Minibinder design against Clostridium kluyveri polyamine aminopropyltransferase

The binder covers a surface made mostly of β-strands at the N-terminal end of polyamine aminopropyltransferase from Clostridium kluyveri. It is a 94-residue minibinder that pairs its first strand with a target strand, while its helices and loops meet the surrounding surface.

Target sequence: MDLWLREGQIEDAAMTYKIKETLVTKKTKYQELAIVDTYALGRMLVLDGIVQTTVKDEYVYHEMITHIPLFTHPNPQKVLIVGGGDGGTVREVLKHETVEKVVLCEIDEQVVYECKKYLPEISCELDNPKCEVFIGDGIKYVHQHRNEFDVIIVDSTDPFGAAEGLFGGSFYKEIYNCLTEDGIFIAQTETPFYLPEVVKQVYKDAKEIFPITRLFMAGIPTYPSGFWSFTIGSKKYDPKEVDLSSTLNINTKYYTKELHKACFVLPKFVEDLTR

Starting binder: QKYKDMTIKEFQKLREELDKKYGPDVKATFYLMGKDKDIVEDLEDDSPLWLYMEAEAGDHKKTEFFPIKDGKLSKESIQQIVDSIEELYELYKQ

In silico complex, binder last:
């Protein structure tokens, strides 16, 4: 008698993954947390029935949300991650030798705790001396800090419930004030295939605040549609125009210098959302 | 009444025992799923996480939804799962 994870992606479409073993299920202050081991994708973090990350494909998301902004900035020293309690974004940030400190601001301490226990491939750098784990509200944290971070990465869940405020233009203005004078913002901005209005609104709000705004995509096998978007707001440096010829080579599975340039070439239906 | 509240991890052993006792005569598939994206009916409980059972024996079928609360299935939900599987087995043997 088998157990499957069934994730509804839209009203009339779902994905199922056969579960080999359920490692933990618990209610946090914020959500129902599960970590399951699947036959096809390995261990998986699931929040309120929604797949957040899997050991098999997590490097696509974590590499692209991290290395695009960090290689765009000429000397990133201090990085803030809003969300990202699995630690994958921290792991990728700390591959950059210029980084002196990364702050992970995660609202749900149980995500950090359980990911350290069951997802060591992802969480492995959360105990690094350069990493400060702050349990708290990311909106409040950003509001309380000014001109402090070279890069701010919004590594949030979907724009429902607790994460809804992370997709608003008022929050992006607070991020602008929290960044240094040449700082860079990036967020995951959902699938343009199923949620085009979310992508369009986020891009519009970011463009009103940042002098340089760019949208790029990556193919994430376990995310709805596989088409996932990311939005960059930059005060000074254009990620499309950066000179990567002299940048440090880092160990990656997905990110390449050529892909950094190419990921900004958008399909027509996505390009239309930027207008 | 012999069951306690179980985590989904603890429920694995019970699934194996039921499979050994009633398989291949009764087939049951369980789905761990969220309410807001997958649930087509207005369920009384507002839990964001559910267990869905599809069980059959011959031409007899049962489908049921069970809320997961605090990471657990209630003893009442577990008893209902067991009762449904046993009922299908008895119907199949008729």
């Amino acid at each position: 008698m088998d157990l499957w994870l069934r994730e509804g992606q839209i009203e009339d479409a779902a994905m199922t993954y056969k579960i080999k073993e359920t490692l933990v299920t618990k209610k946090t202050k914020y959500q129902e947390l599960a970590i399951v081991d699947t036959y096809a994708l390995g261990r998986m973090l699931v929040l309120d029935g929604i797949v957040q990350t899997t050991v098999k494909d997590e490097y696509v998301y974590h590499e692209m949300i991290t290395h695009i902004p960090l290689f765009t900035h000429p000397n990133p020293q201090k990085v803030l991650i809003v969300g990202g309690g699995d630690g994958g974004t921290v792991r990728e940030v700390l591959k950059h030798e210029t980084v002196e400190k990364v702050v992970l601001c995660e609202i749900d301490e149980q995500v950090v705790y359980e990911c350290k226990k069951y997802l060591p491939e992802i969480s492995c750098e959360l105990d690094n001396p350069k990493c400060e784990v702050f349990i708290g509200d990311g909106i409040k944290y950003v509001h309380q800090h000014r001109n402090e971070f070279d890069v701010i990465i919004v590594d949030s869940t979907d724009p429902f419930g607790a994460a809804e405020g992370l997709f608003g233009g008022s929050f992006y203005k607070e991020i602008y004030n929290c960044l240094t004078e040449d700082g860079i913002f990036i967020a995951q901005t959902e699938t343009p295939f199923y949620l085009p209005e979310v992508v369009k609104q986020v891009y519009k709000d970011a463009k009103e605040i940042f002098p340089i705004t760019r949208l790029f995509m990556a193919g994430i096998p376990t995310y709805p549609s596989g088409f996932w978007s990311f939005t960059i707001g930059s005060k000074k440096y254009d990620p499309k125009e950066v000179d990567l010829s002299s940048t440090l080579n880092i160990n990656t599975k997905y990110y390449t210098k050529e892909l950094h340039k190419a990921c900004f070439v958008l399909p027509k239906f996505v390009e239309d959302l930027t207008r | 009444q012999k069951y306690k509240d179980m985590t989904i991890k603890e429920f694995q052993k019970l699934r194996e025992e039921l499979d050994k006792k009633y398989g291949p005569d009764v087939k049951a598939t369980f789905y761990l799923m969220g309410k807001d994206k997958d649930i087509v009916e207005d369920l009384e409980d507002d839990s964001p996480l559910w267990l869905y059972m599809e069980a059959e024996a011959g031409d007899h079928k049962k489908t049921e939804f069970f809320p997961i609360k605090d990471g657990k299935l209630s003893k009442e939900s577990i008893q209902q799962i067991v009762d449904s599987i046993e009922e299908l087995y008895e119907l199949y043997k008729q």

All structures and binding effects here come from computation, not measurement. Each step makes one or more replacements in the current lead, which at first is the starting binder.

1. D70Q changes a binder loop residue that rests against target K27 and hydrogen-bonds through its backbone to target E32. On this prediction, D70Q would make binding essentially no different. The glutamine still meets K27 but lacks the hydrogen bond, suggesting that neither that bond nor the negative charge matters much. The replacement is not kept.

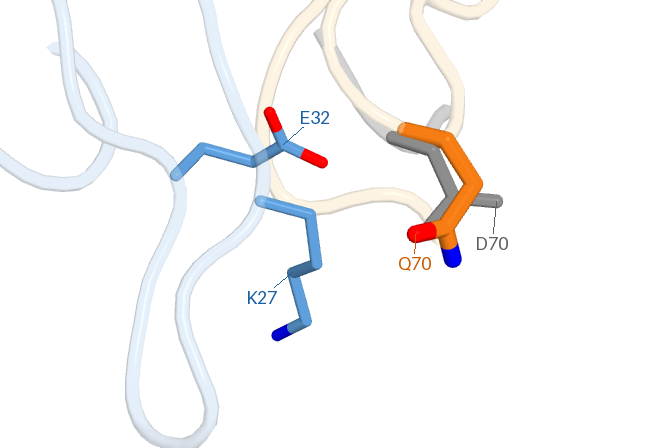
D70Q beside target K27 and E32, with the old side chain in gray, the new one in orange and target residues in blue. Throughout, dashed lines are the polar contacts of just the one model drawn; only those that persist from model to model count as bonds in the text.

2. V26I enlarges a binder loop residue that only grazes target M1. The V26I variant is predicted to keep about the affinity of the current lead. Isoleucine makes fuller contact with the methionine, but the extra nonpolar contact apparently adds little, and valine stays.

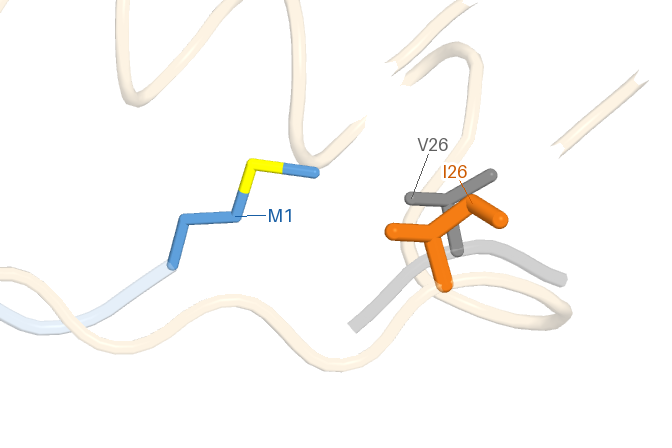
V26I beside target M1.

3. D70N returns to the binder aspartate that contacts target K27 and bonds to target E32. Computed against the current lead, D70N is roughly flat for binding. Asparagine retains the backbone hydrogen bond and gives up K27, while binder K37 gains contact with target E11. Together with step 1, this suggests that either contact of position 70 can be spared. The current lead is unchanged.

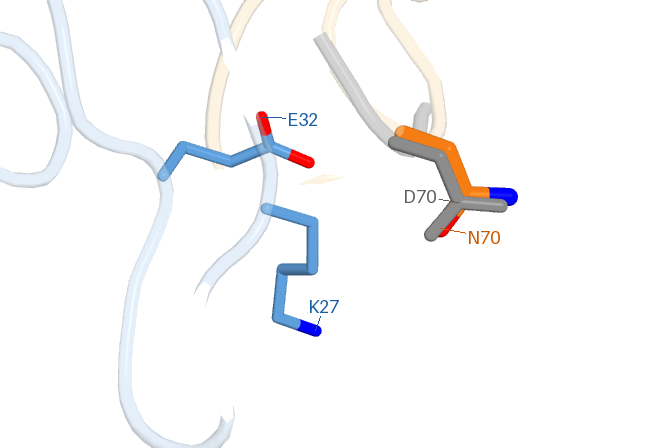
D70N beside target K27 and E32.

4. G71Q adds a side chain to a binder loop glycine whose backbone hydrogen-bonds to target T25 and E32. On this prediction, binding would be far weaker. The variant cannot be placed reliably on the target. The loop may need a backbone shape that favors glycine, or may lie too close to the target to fit a glutamine.

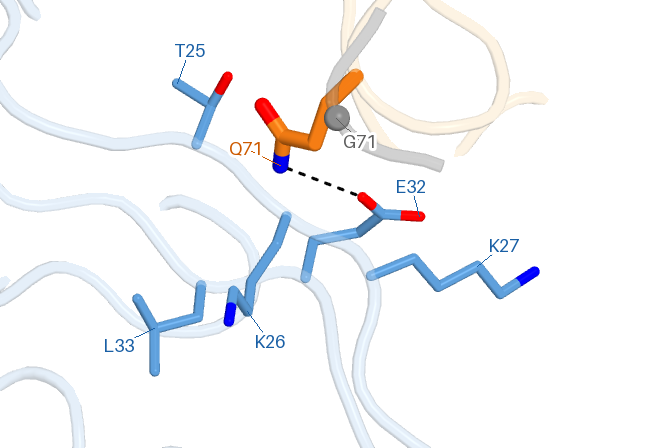
G71Q among target T25, K26, K27, E32 and L33.

5. F30I, K37H and D70K come together. Binder F30 lies against target M1 and L3 and pairs its backbone with target D2 and W4; binder K37 meets target G8, and binder D70 meets target K27 and E32. The variant is expected to lose much of its affinity. No dependable bound arrangement emerges. Removing the aromatic ring is a plausible cause, but the replacements cannot be judged separately.

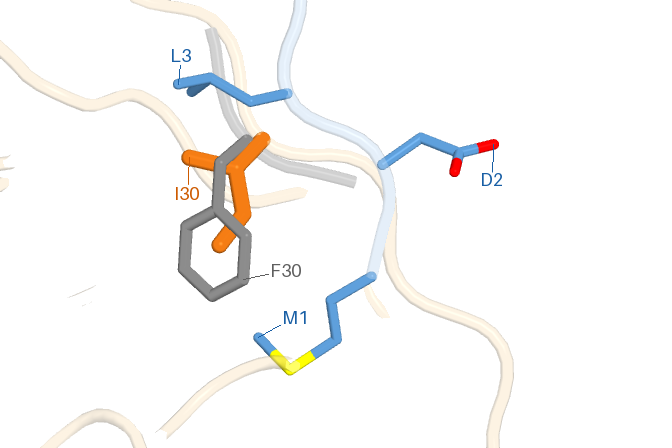
F30I beside target M1, D2 and L3.

6. A28L enlarges an alanine in the binder's first strand that touches target M1. Computed against the current lead, the outcome is strongly negative for binding. Leucine still touches M1 and adds a backbone hydrogen bond with target D2. However, binder I85 loses target M1, binder D70 loses target K27, and binder I8 loses its backbone bond to target T25. The larger side chain probably crowds the methionine and shifts the binder.

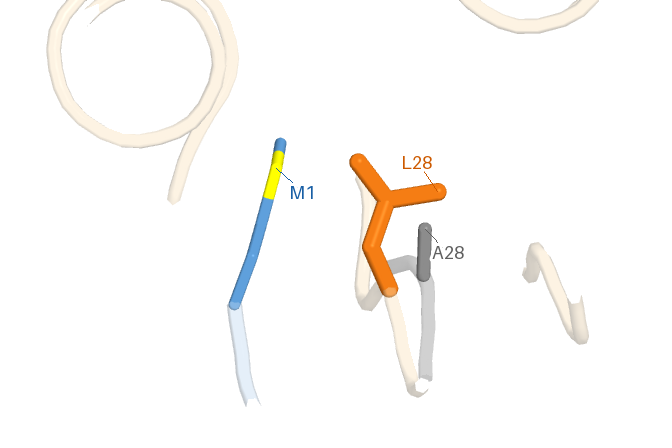
A28L beside target M1.

7. L32V, D38E and I85T are combined. Binder L32 pairs its backbone with target W4 and R6 and leans on target L5. Binder D38 skims target R6, E7, G8 and A14, and binder I85, in the third helix, touches target M1. On this prediction, the combination would make binding much weaker. Valine keeps the pairing but meets target L3 instead of L5, glutamate finds no steady partner, and threonine hardly reaches M1. Binder I8 loses its bond to target T25, and binder P48 leaves target E32 and D48. Reduced hydrophobic contact may be responsible, though no replacement is isolated.

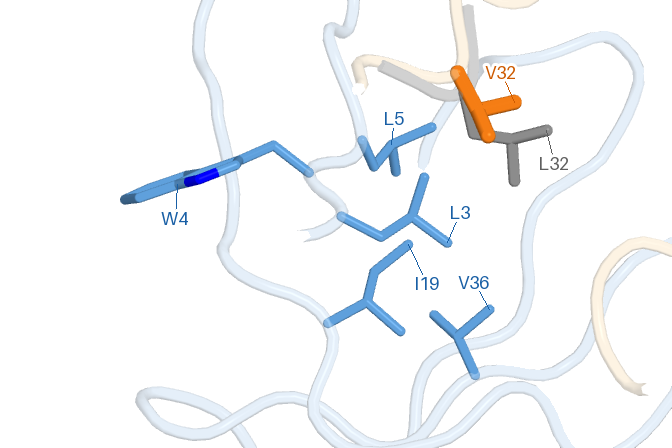
L32V among target L3, W4, L5, I19 and V36.

8. L32E alone changes the binder strand leucine that contacts target L5 and pairs with target W4 and R6. The variant is predicted to lose affinity heavily. The pairing survives, but the L5 contact goes, as do the bond from binder I8 to target T25 and the contact of binder P48 with target D48. Binder K9 gains a hydrogen bond to the backbone of target L23. A carboxylate is probably costly to bury against this nonpolar patch.

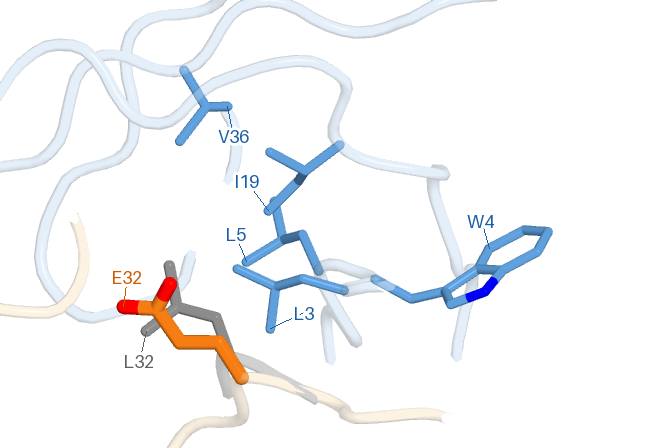
L32E among target L3, W4, L5, I19 and V36.

9. L32P puts proline at the same binder position, opposite target W4, L5 and R6. Relative to the current lead, the computed effect on binding is sharply negative. The variant's position on the target is uncertain. Proline has no amide hydrogen to donate and fits poorly in strands, so it likely disrupts the pairing.

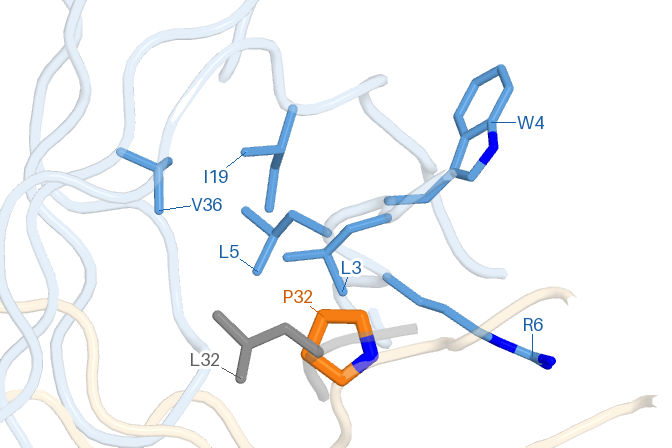
L32P laid onto the earlier design's pose, with target L3, W4, L5, R6, I19 and V36.

10. F30Y adds a hydroxyl to the binder ring that lies against target M1 and L3. On this prediction, F30Y would make binding weaker. Tyrosine retains both contacts and the backbone bonds to target D2 and W4, so the contacts do not explain the loss. One possibility is that the hydroxyl is poorly accommodated in nonpolar surroundings.

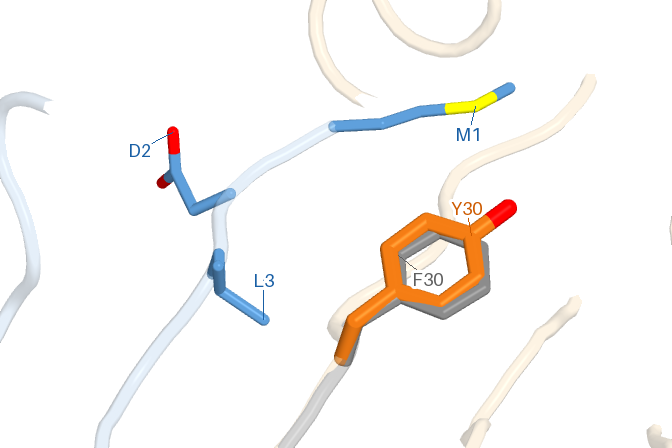
F30Y beside target M1, D2 and L3.

11. Q12T, K37Q and I85W each alter a different binder helix. Q12 lightly brushes target K20, E21 and T22, K37 meets target G8, and I85 meets target M1. The variant is expected to lose a great deal of affinity. The model gives no trustworthy placement for it. Tryptophan could overfill the space around M1, but either of the other replacements may contribute.

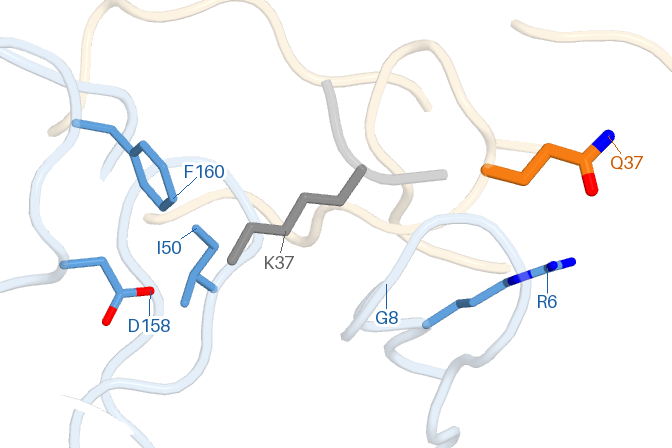
K37Q laid onto the earlier design's pose, with target R6, G8, I50, D158 and F160.

12. R15K, D19E and P48N are made in what is still the starting binder. R15 and D19, in its first helix, both hydrogen-bond to the backbone of target M1; R15 also touches target L3, and D19 rests against M1. Binder loop residue P48 contacts target E32 and D48. Computed against the current lead, the outcome is positive for binding, and this variant takes its place. Lysine and glutamate both bond to M1 and lie against it, while asparagine retains D48. Binder Q12 now meets target L3 and E21 and bonds to the backbone of target T22. Backbone bonds from binder I8 to target T25, and from binder D70 and G71 to target E32, are lost. The first helix may sit more favorably, but the credit belongs to the set.

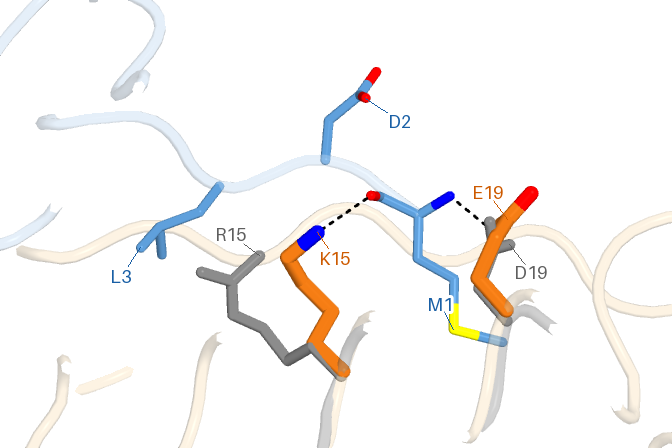
R15K and D19E beside target M1, D2 and L3.

13. A28L is now made in the new current lead, where the alanine touches target M1 and already pairs its backbone with target D2. On this prediction, A28L would make binding far weaker. Leucine keeps both interactions, but binder I85 again loses M1. The repeat of step 6 supports the idea that bulk here pushes the methionine away from the binder's third helix.

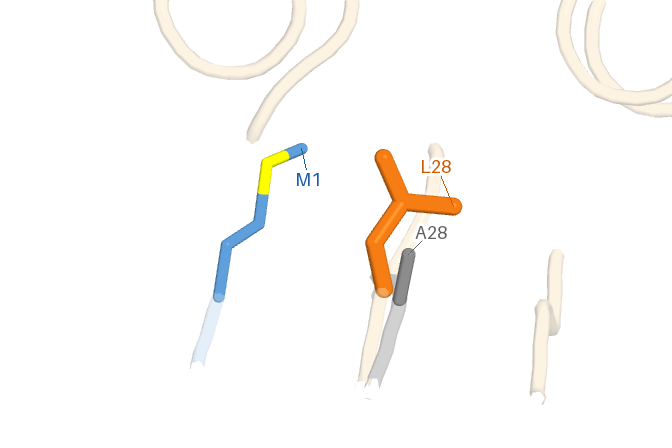
A28L beside target M1.

14. E19I replaces the binder glutamate that lies against target M1 and hydrogen-bonds to its backbone. The E19I variant is predicted to lose much of its affinity. Isoleucine maintains the contact, but its side chain cannot form the bond. That polar interaction, which aspartate also provides, therefore seems important, perhaps helped by attraction to the amino terminus of the modelled target chain.

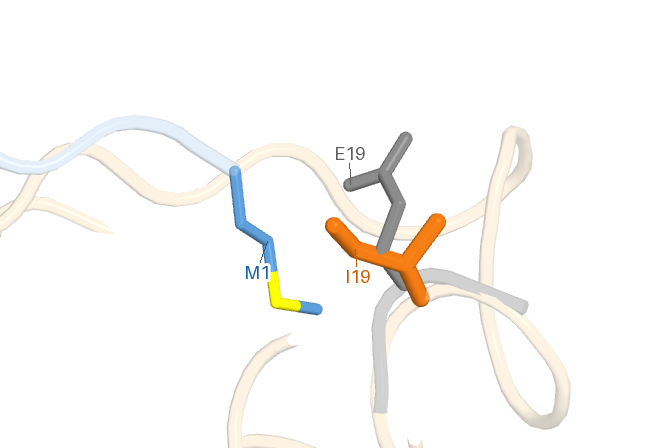
E19I beside target M1.

15. A28Q puts a longer, polar side chain in place of the binder alanine that touches target M1 and pairs with target D2. Against the current lead, the computed outcome is strongly negative for binding. Glutamine only grazes D2. Binder K15 and E19 lose their hydrogen bonds to M1, and binder L18 loses contact with it. As with leucine, a larger residue appears to disturb the fit around the methionine.

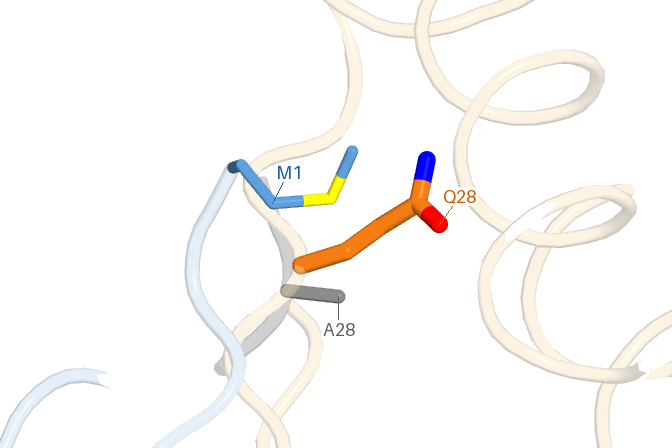
A28Q beside target M1.

16. L32G removes a binder side chain that now contacts target L5 and I19, at a position paired with target W4 and R6. On this prediction, binding would be much weaker. No reliable complex is obtained. Glycine can still make backbone hydrogen bonds, so lost hydrophobic contact and a more flexible strand are the likely causes.

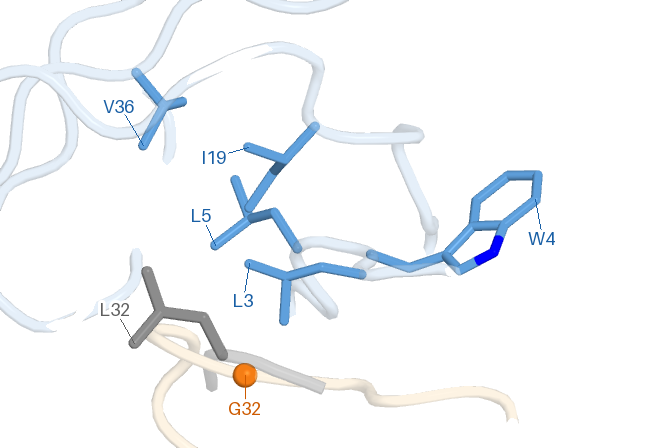
L32G among target L3, W4, L5, I19 and V36.

17. I68L moves the branch point of a binder loop side chain that has only marginal contact with target E32. The I68L variant is predicted to gain affinity for the target, and it becomes the current lead. Leucine just brushes target T25 and E32, too little to explain the gain. It may help the loop settle against the target.

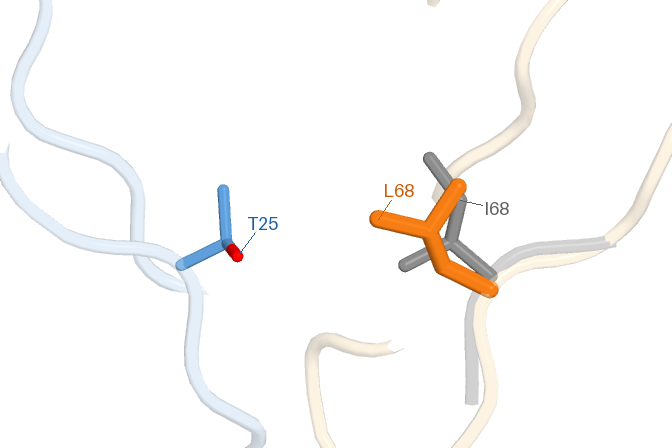
I68L beside target T25.

The best design overall comes from step 17 and carries R15K, D19E, P48N and I68L. It is predicted to bind far better than the starting binder, and its interface is modelled with confidence.

Final binder: QKYKDMTIKEFQKLKEELEKKYGPDVKATFYLMGKDKDIVEDLEDDSNLWLYMEAEAGDHKKTEFFPLKDGKLSKESIQQIVDSIEELYELYKQ

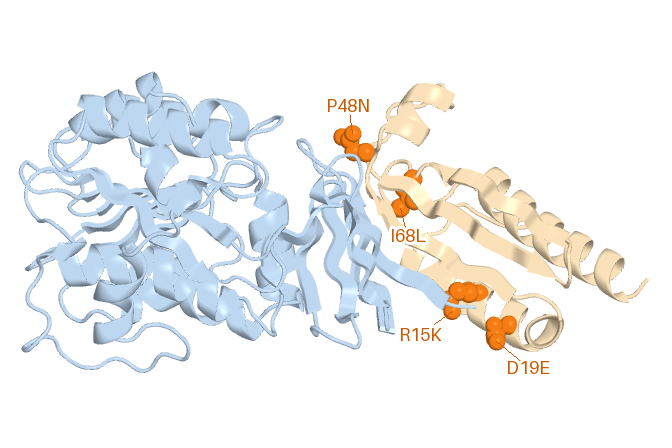
The whole final complex, with the target in pale blue, the binder in pale orange and the side chains that differ from the start as orange spheres.

The predictions favor a binder that pairs a strand with the target's N-terminal strand and fits closely around target M1. Binder positions 28, 30 and 32 supply the backbone bonds to target D2, W4 and R6. Among the residues tried, the preferred ones are a small alanine at 28, phenylalanine at 30 against target L3, and leucine at 32 by target L5 and I19. Around target M1, binder L18 and I85 give nonpolar contact, while a basic residue at 15 and an acidic one at 19 hydrogen-bond to its backbone.

In the binder's loops, the predictions favor glycine at 71 and leucine at 68, and tolerate neutral amides at 70. Asparagine at 48 is supported only together with K15 and E19. The final model also has salt bridges from binder K9, D36 and K37 to target E21, R6 and E11 respectively, though no step isolates their value. The predictions argue against bulk at binder position 28, a hydroxyl on the ring at 30, glutamate, proline or glycine at 32, glutamine at 71, and a side chain at 19 that cannot hydrogen-bond.